# Side-chain replacements in a minibinder against a Dikarya integral membrane protein

The target is an integral membrane protein from Dikarya, possibly a single domain of it.

Target sequence: MASGAFSSFSPWHIPPLFIASAFTLGGLLPFVNPARAIREFGLPEGIARSQPAHTCFAVYGSRVSIMGVSMWIFYLRGELKTLDTLMALLFWAGVADGYLCWKEGVPGKALFRFFSGLVVGGWGFLGLTSRG

Starting binder sequence: DRPVKNVIITFIIMDILQIIAGIIIYKQGKNDGNADRVADVVKLMIIPGIFSLKIHSKILKEYEEEEEEQ

The predicted pose of the binder on its target:
Amino acid sequence: MASGAFSSFSPWHIPPLFIASAFTLGGLLPFVNPARAIREFGLPEGIARSQPAHTCFAVYGSRVSIMGVSMWIFYLRGELKTLDTLMALLFWAGVADGYLCWKEGVPGKALFRFFSGLVVGGWGFLGLTSRG
Amino acid sequence: DRPVKNVIITFIIMDILQIIAGIIIYKQGKNDGNADRVADVVKLMIIPGIFSLKIHSKILKEYEEEEEEQ
Repeated sequence: MASGAFSSFSPWHIPPLFIASAFTLGGLLPFVNPARAIREFGLPEGIARSQPAHTCFAVYGSRVSIMGVSMWIFYLRGELKTLDTLMALLFWAGVADGYLCWKEGVPGKALFRFFSGLVVGGWGFLGLTSRG
Repeated sequence: DRPVKNVIITFIIMDILQIIAGIIIYKQGKNDGNADRVADVVKLMIIPGIFSLKIHSKILKEYEEEEEEQ
């Protein structure tokens, strides 16, 4: 019962694995330095100093790390179509993140998040991981 | 404070979106007969999404109560 991931590796697998790793590790930042995590997200110092925002981002970060782990698990099981489906649905995460940064934070970060969501979502929608 | 409230509300929406995504993958796993994928998506997407939703909802309620105490 080989997982298939290392026996059928393709360069098209690299962007999803990079994203999975970034989610897994990046979700931990709110637990180490919540104010920095909020600023890196693209929100102003008023929000970054707010205690309710710190707690909110800690919960968000744990969910993001678990998402990264789930992407790695799907990849290692050879569930590449499932991984592409998940990435396509992450388009909406990019919309939500970008909306929040646009409304309450830095417009440059909002554009980055909209673009990232489009790239990740487009990759999954086109099935590039499973086709490779 | 409206900006912090908007952060909490947006993350609640994202929690709901994750639960919906998990249900989609759950149904695909059931249709494919893939018990491992069904179990994984429940443990890693649906349950964490519901847990996160409940916590973010509690944070929102407590935040609104603090605003009313002014």

All structures and outcomes here are computed predictions, and binding has not been measured.

## Helix 2 beside target I73 and R77

The first candidate combines D40G and L44Y in binder helix 2 and ranks lower than the starting design, which remains the parent sequence. Glycine loses the salt bridge from D40 to target R77, and binder D36 loses its own bridge to that arginine. Y44 lies against target S70 and I73, where leucine meets I66 and S70. Lost charge pairing, glycine's weak helix preference or tyrosine's bulk could each contribute.

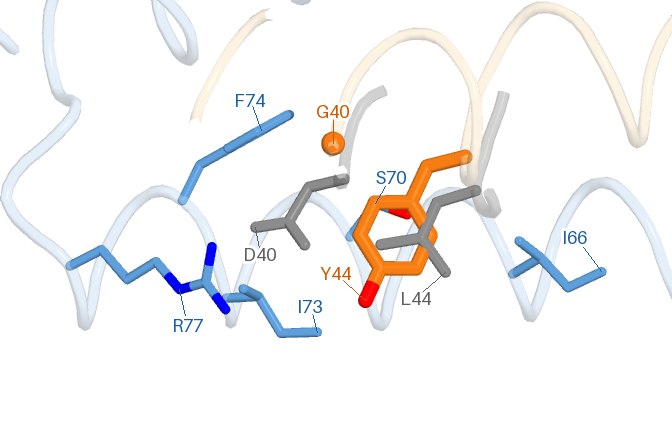
D40G and L44Y near target I66, S70, I73 and R77, with old side chains gray, new ones orange and target residues blue. Here and below, any dashes link polar atoms that lie close in one sampled model; the text goes by what most predictions agree on, which may be fewer bonds.

D40W alone ranks about level with the parent sequence and is not retained. Tryptophan gives up the salt bridge but rests against target I73 and R77. The bridge therefore seems dispensable, at least when new packing takes its place.

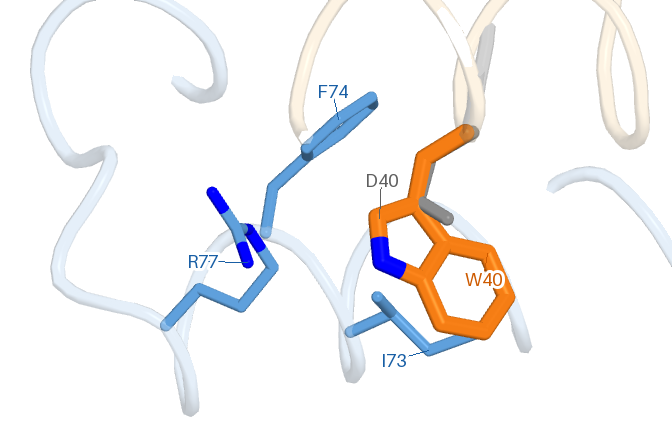
D40W beside target I73, F74 and R77.

## The surface around target C56 and F57

With V7S in binder helix 1, the candidate is inferior by the score. Valine fits among target I47, F57 and L100, whereas serine reaches only L100, and binder F11 also loses target F41. A small polar side chain probably fills this nonpolar site poorly, and valine stays.

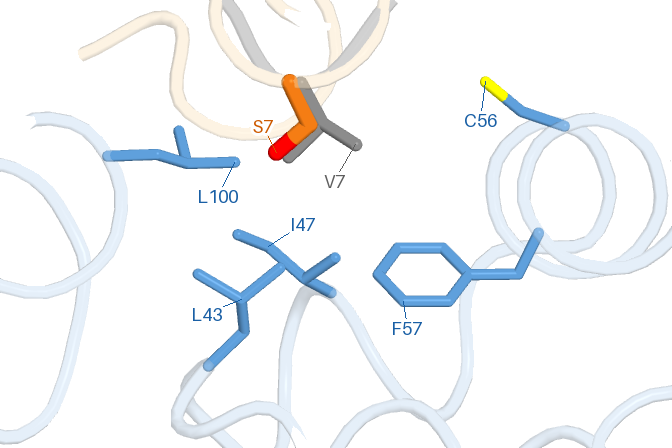
V7S among target I47, F57 and L100.

Pairing I8V in helix 1 with H56Y in helix 2 gives a lower rank, so neither is kept. V8 preserves isoleucine's contact with target C56. Binder H56 hydrogen-bonds to the backbone of target C56, while tyrosine bonds to that of Y60 instead. The larger ring may disturb the local fit, although its effect cannot be separated from the shortening at position 8.

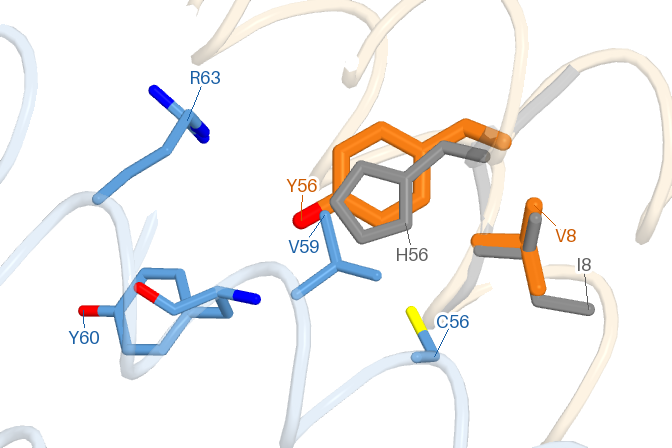
I8V and H56Y with target C56, V59 and Y60.

## The target helix from R63 to R77

The candidate carrying N31K and P48D ranks higher and becomes the parent sequence. Binder position 31, in helix 1, makes no stable target contact as either residue. At position 48, aspartate lies against target I66, as proline does. Removing a proline may regularize helix 2, and an acid may suit nearby target R63, but the contacts do not show which replacement matters.

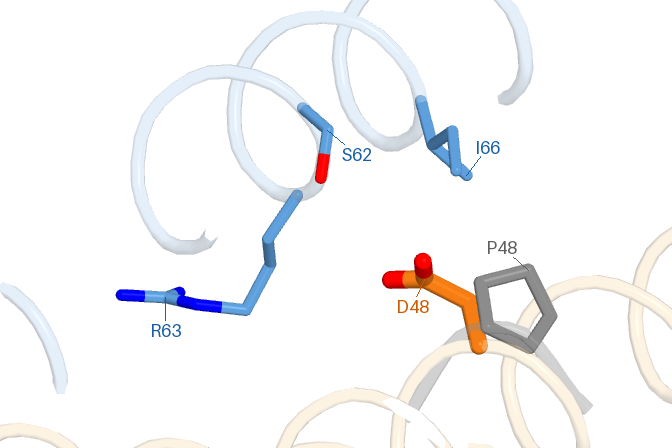
P48D near target S62, R63 and I66.

V38F, in binder helix 2, ranks far lower and is discarded. Valine nestles among target F74, E79 and T82. With phenylalanine, the binder cannot be placed reliably on the target, so its new contacts are unknown. A plausible reading is that the site has no room for an aromatic ring.

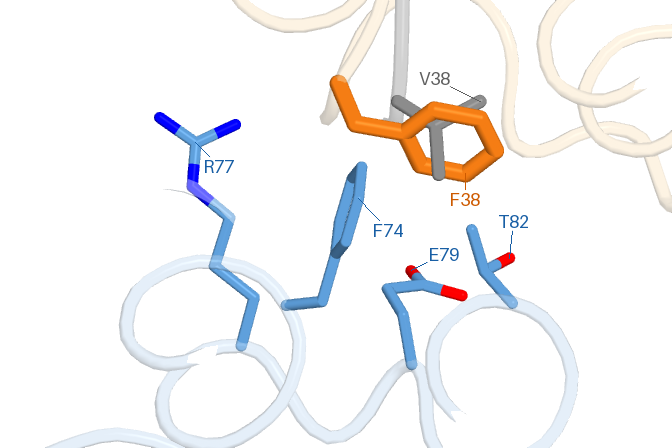
V38F with target F74, R77, E79 and T82.

M14E is superior by the score and joins the parent sequence. Methionine, in the middle of binder helix 1, touches target Y60, R63, A93 and A96. Glutamate keeps the A96 contact and forms a salt bridge with R63. Pairing with this arginine in largely nonpolar surroundings appears to outweigh both the reduced packing and the nearby negative charge of target D97.

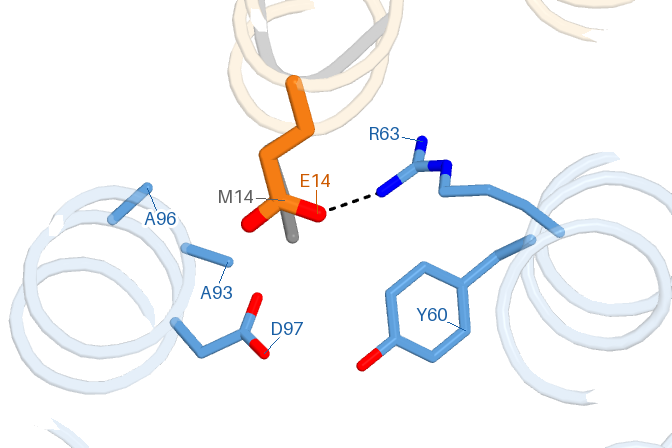
M14E among target Y60, R63, A96 and D97.

## Backbone contacts at target C56 and L89

The single replacement H56I lowers the rank, and histidine is retained. Isoleucine still meets target V59, but loses both the packing against target C56 and the hydrogen bond to its backbone. Binder F11 also separates from target F41. The earlier tyrosine candidate lacks that hydrogen bond and the F41 contact too, suggesting that histidine's shape and polarity both suit this site.

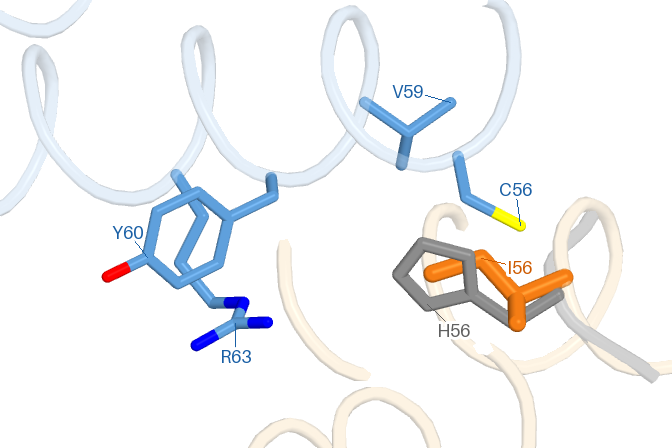
H56I beside target C56, V59 and Y60.

L17W leaves the rank essentially unchanged and is not adopted. Leucine in binder helix 1 leans on target W92. Tryptophan does likewise, and also touches target L89 and hydrogen-bonds to its backbone. The contacts do not explain why these additions bring no advantage.

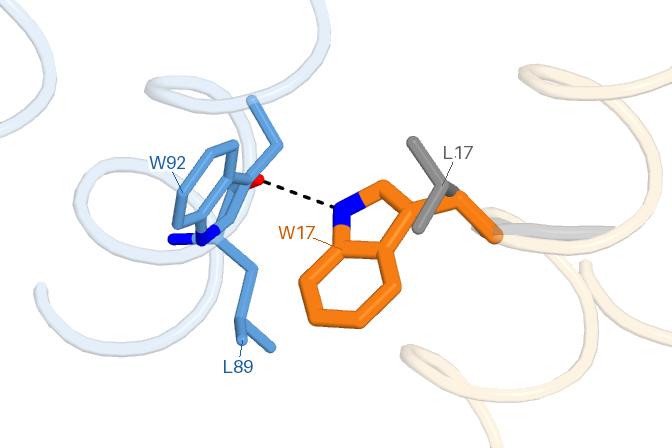
L17W against target L89 and W92.

## The polar patch from target R77 to T82

By the score, D32Q is comparable to the parent sequence, which keeps aspartate. At the end of binder helix 1, D32 forms a salt bridge with target K81, whereas glutamine touches the lysine without pairing charges. This bridge apparently contributes little.

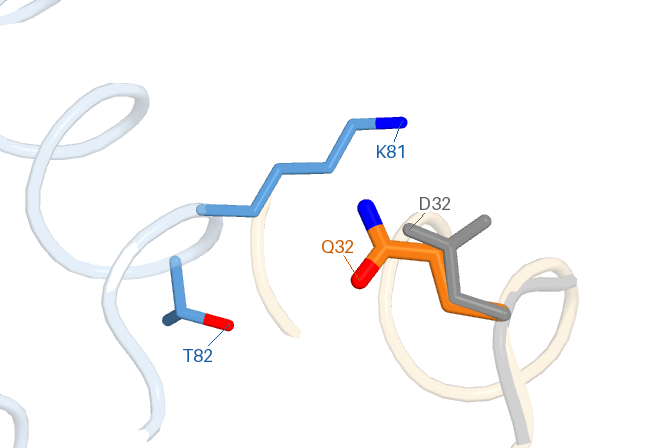
D32Q near target K81 and T82.

The R37L candidate is inferior by the score and is set aside. Early in binder helix 2, R37 forms a salt bridge with target E79 and a backbone hydrogen bond to target R77. Leucine instead lies against target I73 and R77. The hydrogen bond from binder N34 to E79 and the bridge from binder D40 to R77 also disappear, so the arginine seems to support a wider polar network.

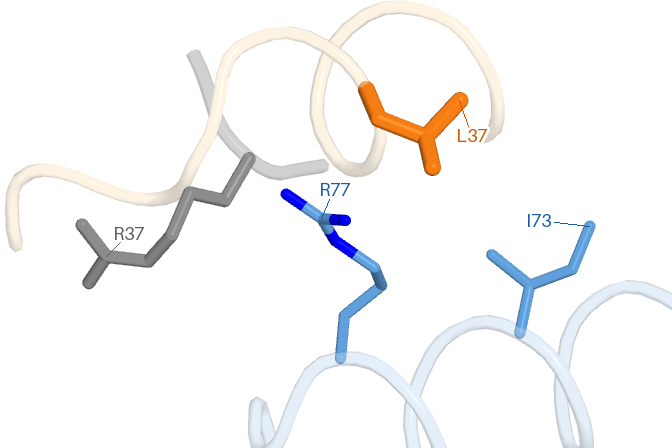
R37L near target I73 and R77, with the old binder superimposed on the new pose.

N34L also ranks lower and is not carried forward. Asparagine hydrogen-bonds to target E79 and T82, while leucine merely touches E79. Binder R37 loses its links to target E79 and R77 as well. Positions 34 and 37 thus appear to depend on each other, and added nonpolar contacts nearby do not make up for replacing either.

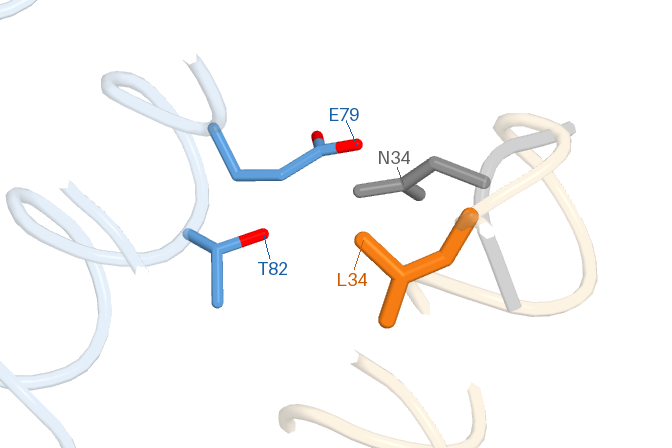
N34L beside target E79 and T82.

## The surfaces near target L100, V59 and S50

T10V makes no appreciable difference to the rank, and threonine stays. Both side chains, in binder helix 1, sit against target A96 and L100, and valine also reaches target Y99. The two are similar in size and branching, so shape may matter more here than the hydroxyl group.

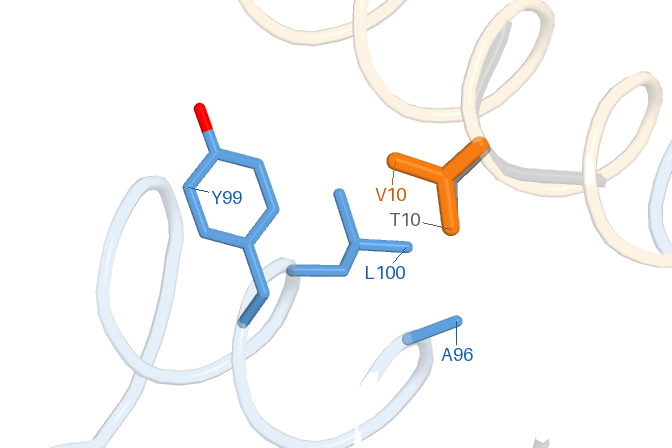
T10V with target A96, Y99 and L100.

With I55E in binder helix 2, the candidate ranks higher and becomes the parent sequence. Glutamate contacts target V59, as isoleucine does, and gains no salt bridge, so the local contacts leave the result unexplained. Farther away, binder Q18 recovers a hydrogen bond to target R63, and binder M45 shifts from target M67 to S70 and F74. A small adjustment in how the helices sit may be responsible.

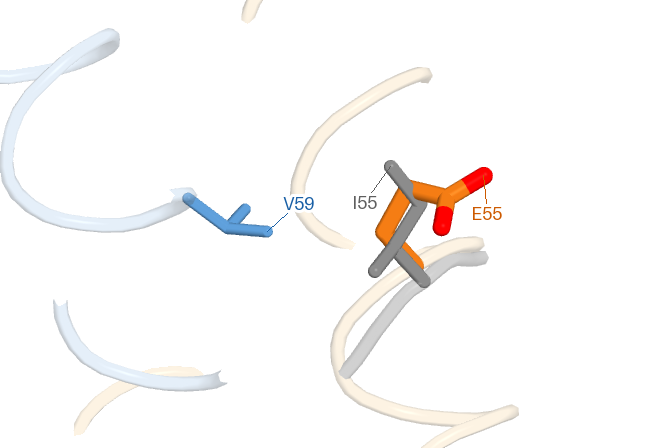
I55E against target V59.

V4R, near the binder's N terminus, is inferior by the score and is dropped. Valine only grazes target I47, S50, P52 and A53. Arginine gains a hydrogen bond to S50, but binder I8 loses target C56 and binder Y63 loses target P52. Accommodating the long side chain may cost more in neighboring packing than the new bond returns.

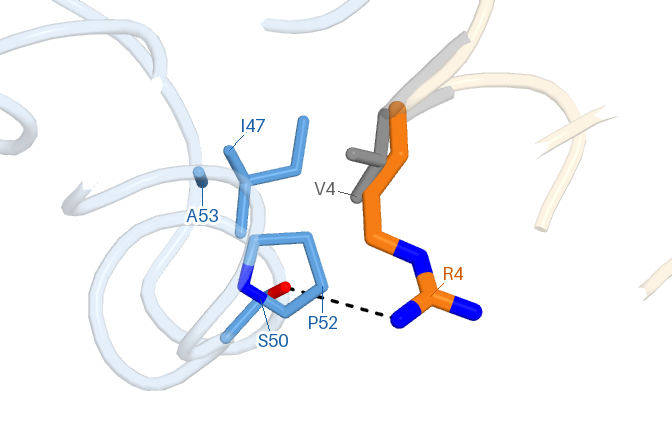
V4R among target I47, S50, P52 and A53.

## The salt bridge to target R77

D40E ranks on a par with the parent sequence, which is left unchanged. Glutamate forms the same salt bridge to target R77 as aspartate, and the two flexible side chains presumably absorb the extra length.

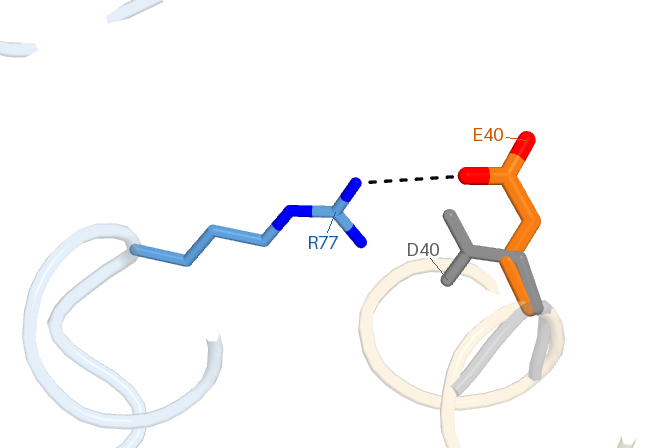
D40E beside target R77.

## The whole interface

The best design carries M14E, N31K, P48D and I55E. It ranks far higher than the starting design, and its interface is predicted with confidence.

Final binder sequence: DRPVKNVIITFIIEDILQIIAGIIIYKQGKKDGNADRVADVVKLMIIDGIFSLKEHSKILKEYEEEEEEQ

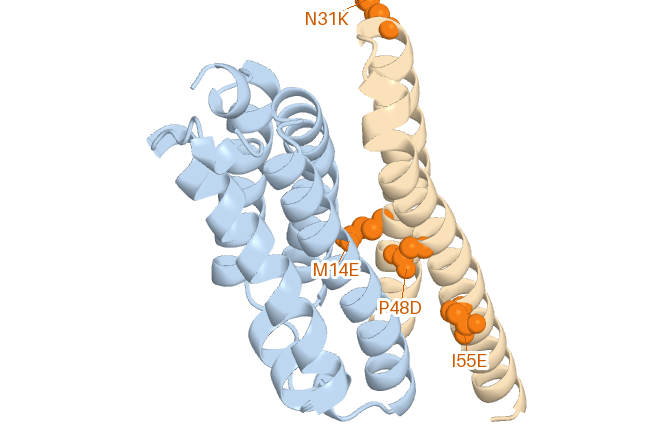
The final complex, with the target pale blue, the binder pale orange and side chains that differ from the start as orange spheres.

The predictions favor a binder that covers the target's nonpolar surface while pairing with its charged residues. In helix 1, V7 and F11 supply hydrophobic packing around target F57, and A21, I24 and I25 cover target L86 and L89. Between these patches, target R63 is met by acidic E14 and D15 and polar Q18, with glutamate preferred to methionine at position 14.

In helix 2, the favored arrangement has N34 and R37 bonding to target E79, a compact valine at position 38, and H56 bonding to the backbone of target C56. Glutamate is preferred to isoleucine at position 55 for unclear reasons, while K31 and D48 are supported only as a pair. Binder positions 10, 17, 32 and 40 tolerate the single replacements tried without benefiting from them.

The predictions weigh most heavily against a bulky ring at binder position 38. They also disfavor serine at 7, arginine at 4, and aliphatic side chains in place of the polar ones at 34, 37 and 56.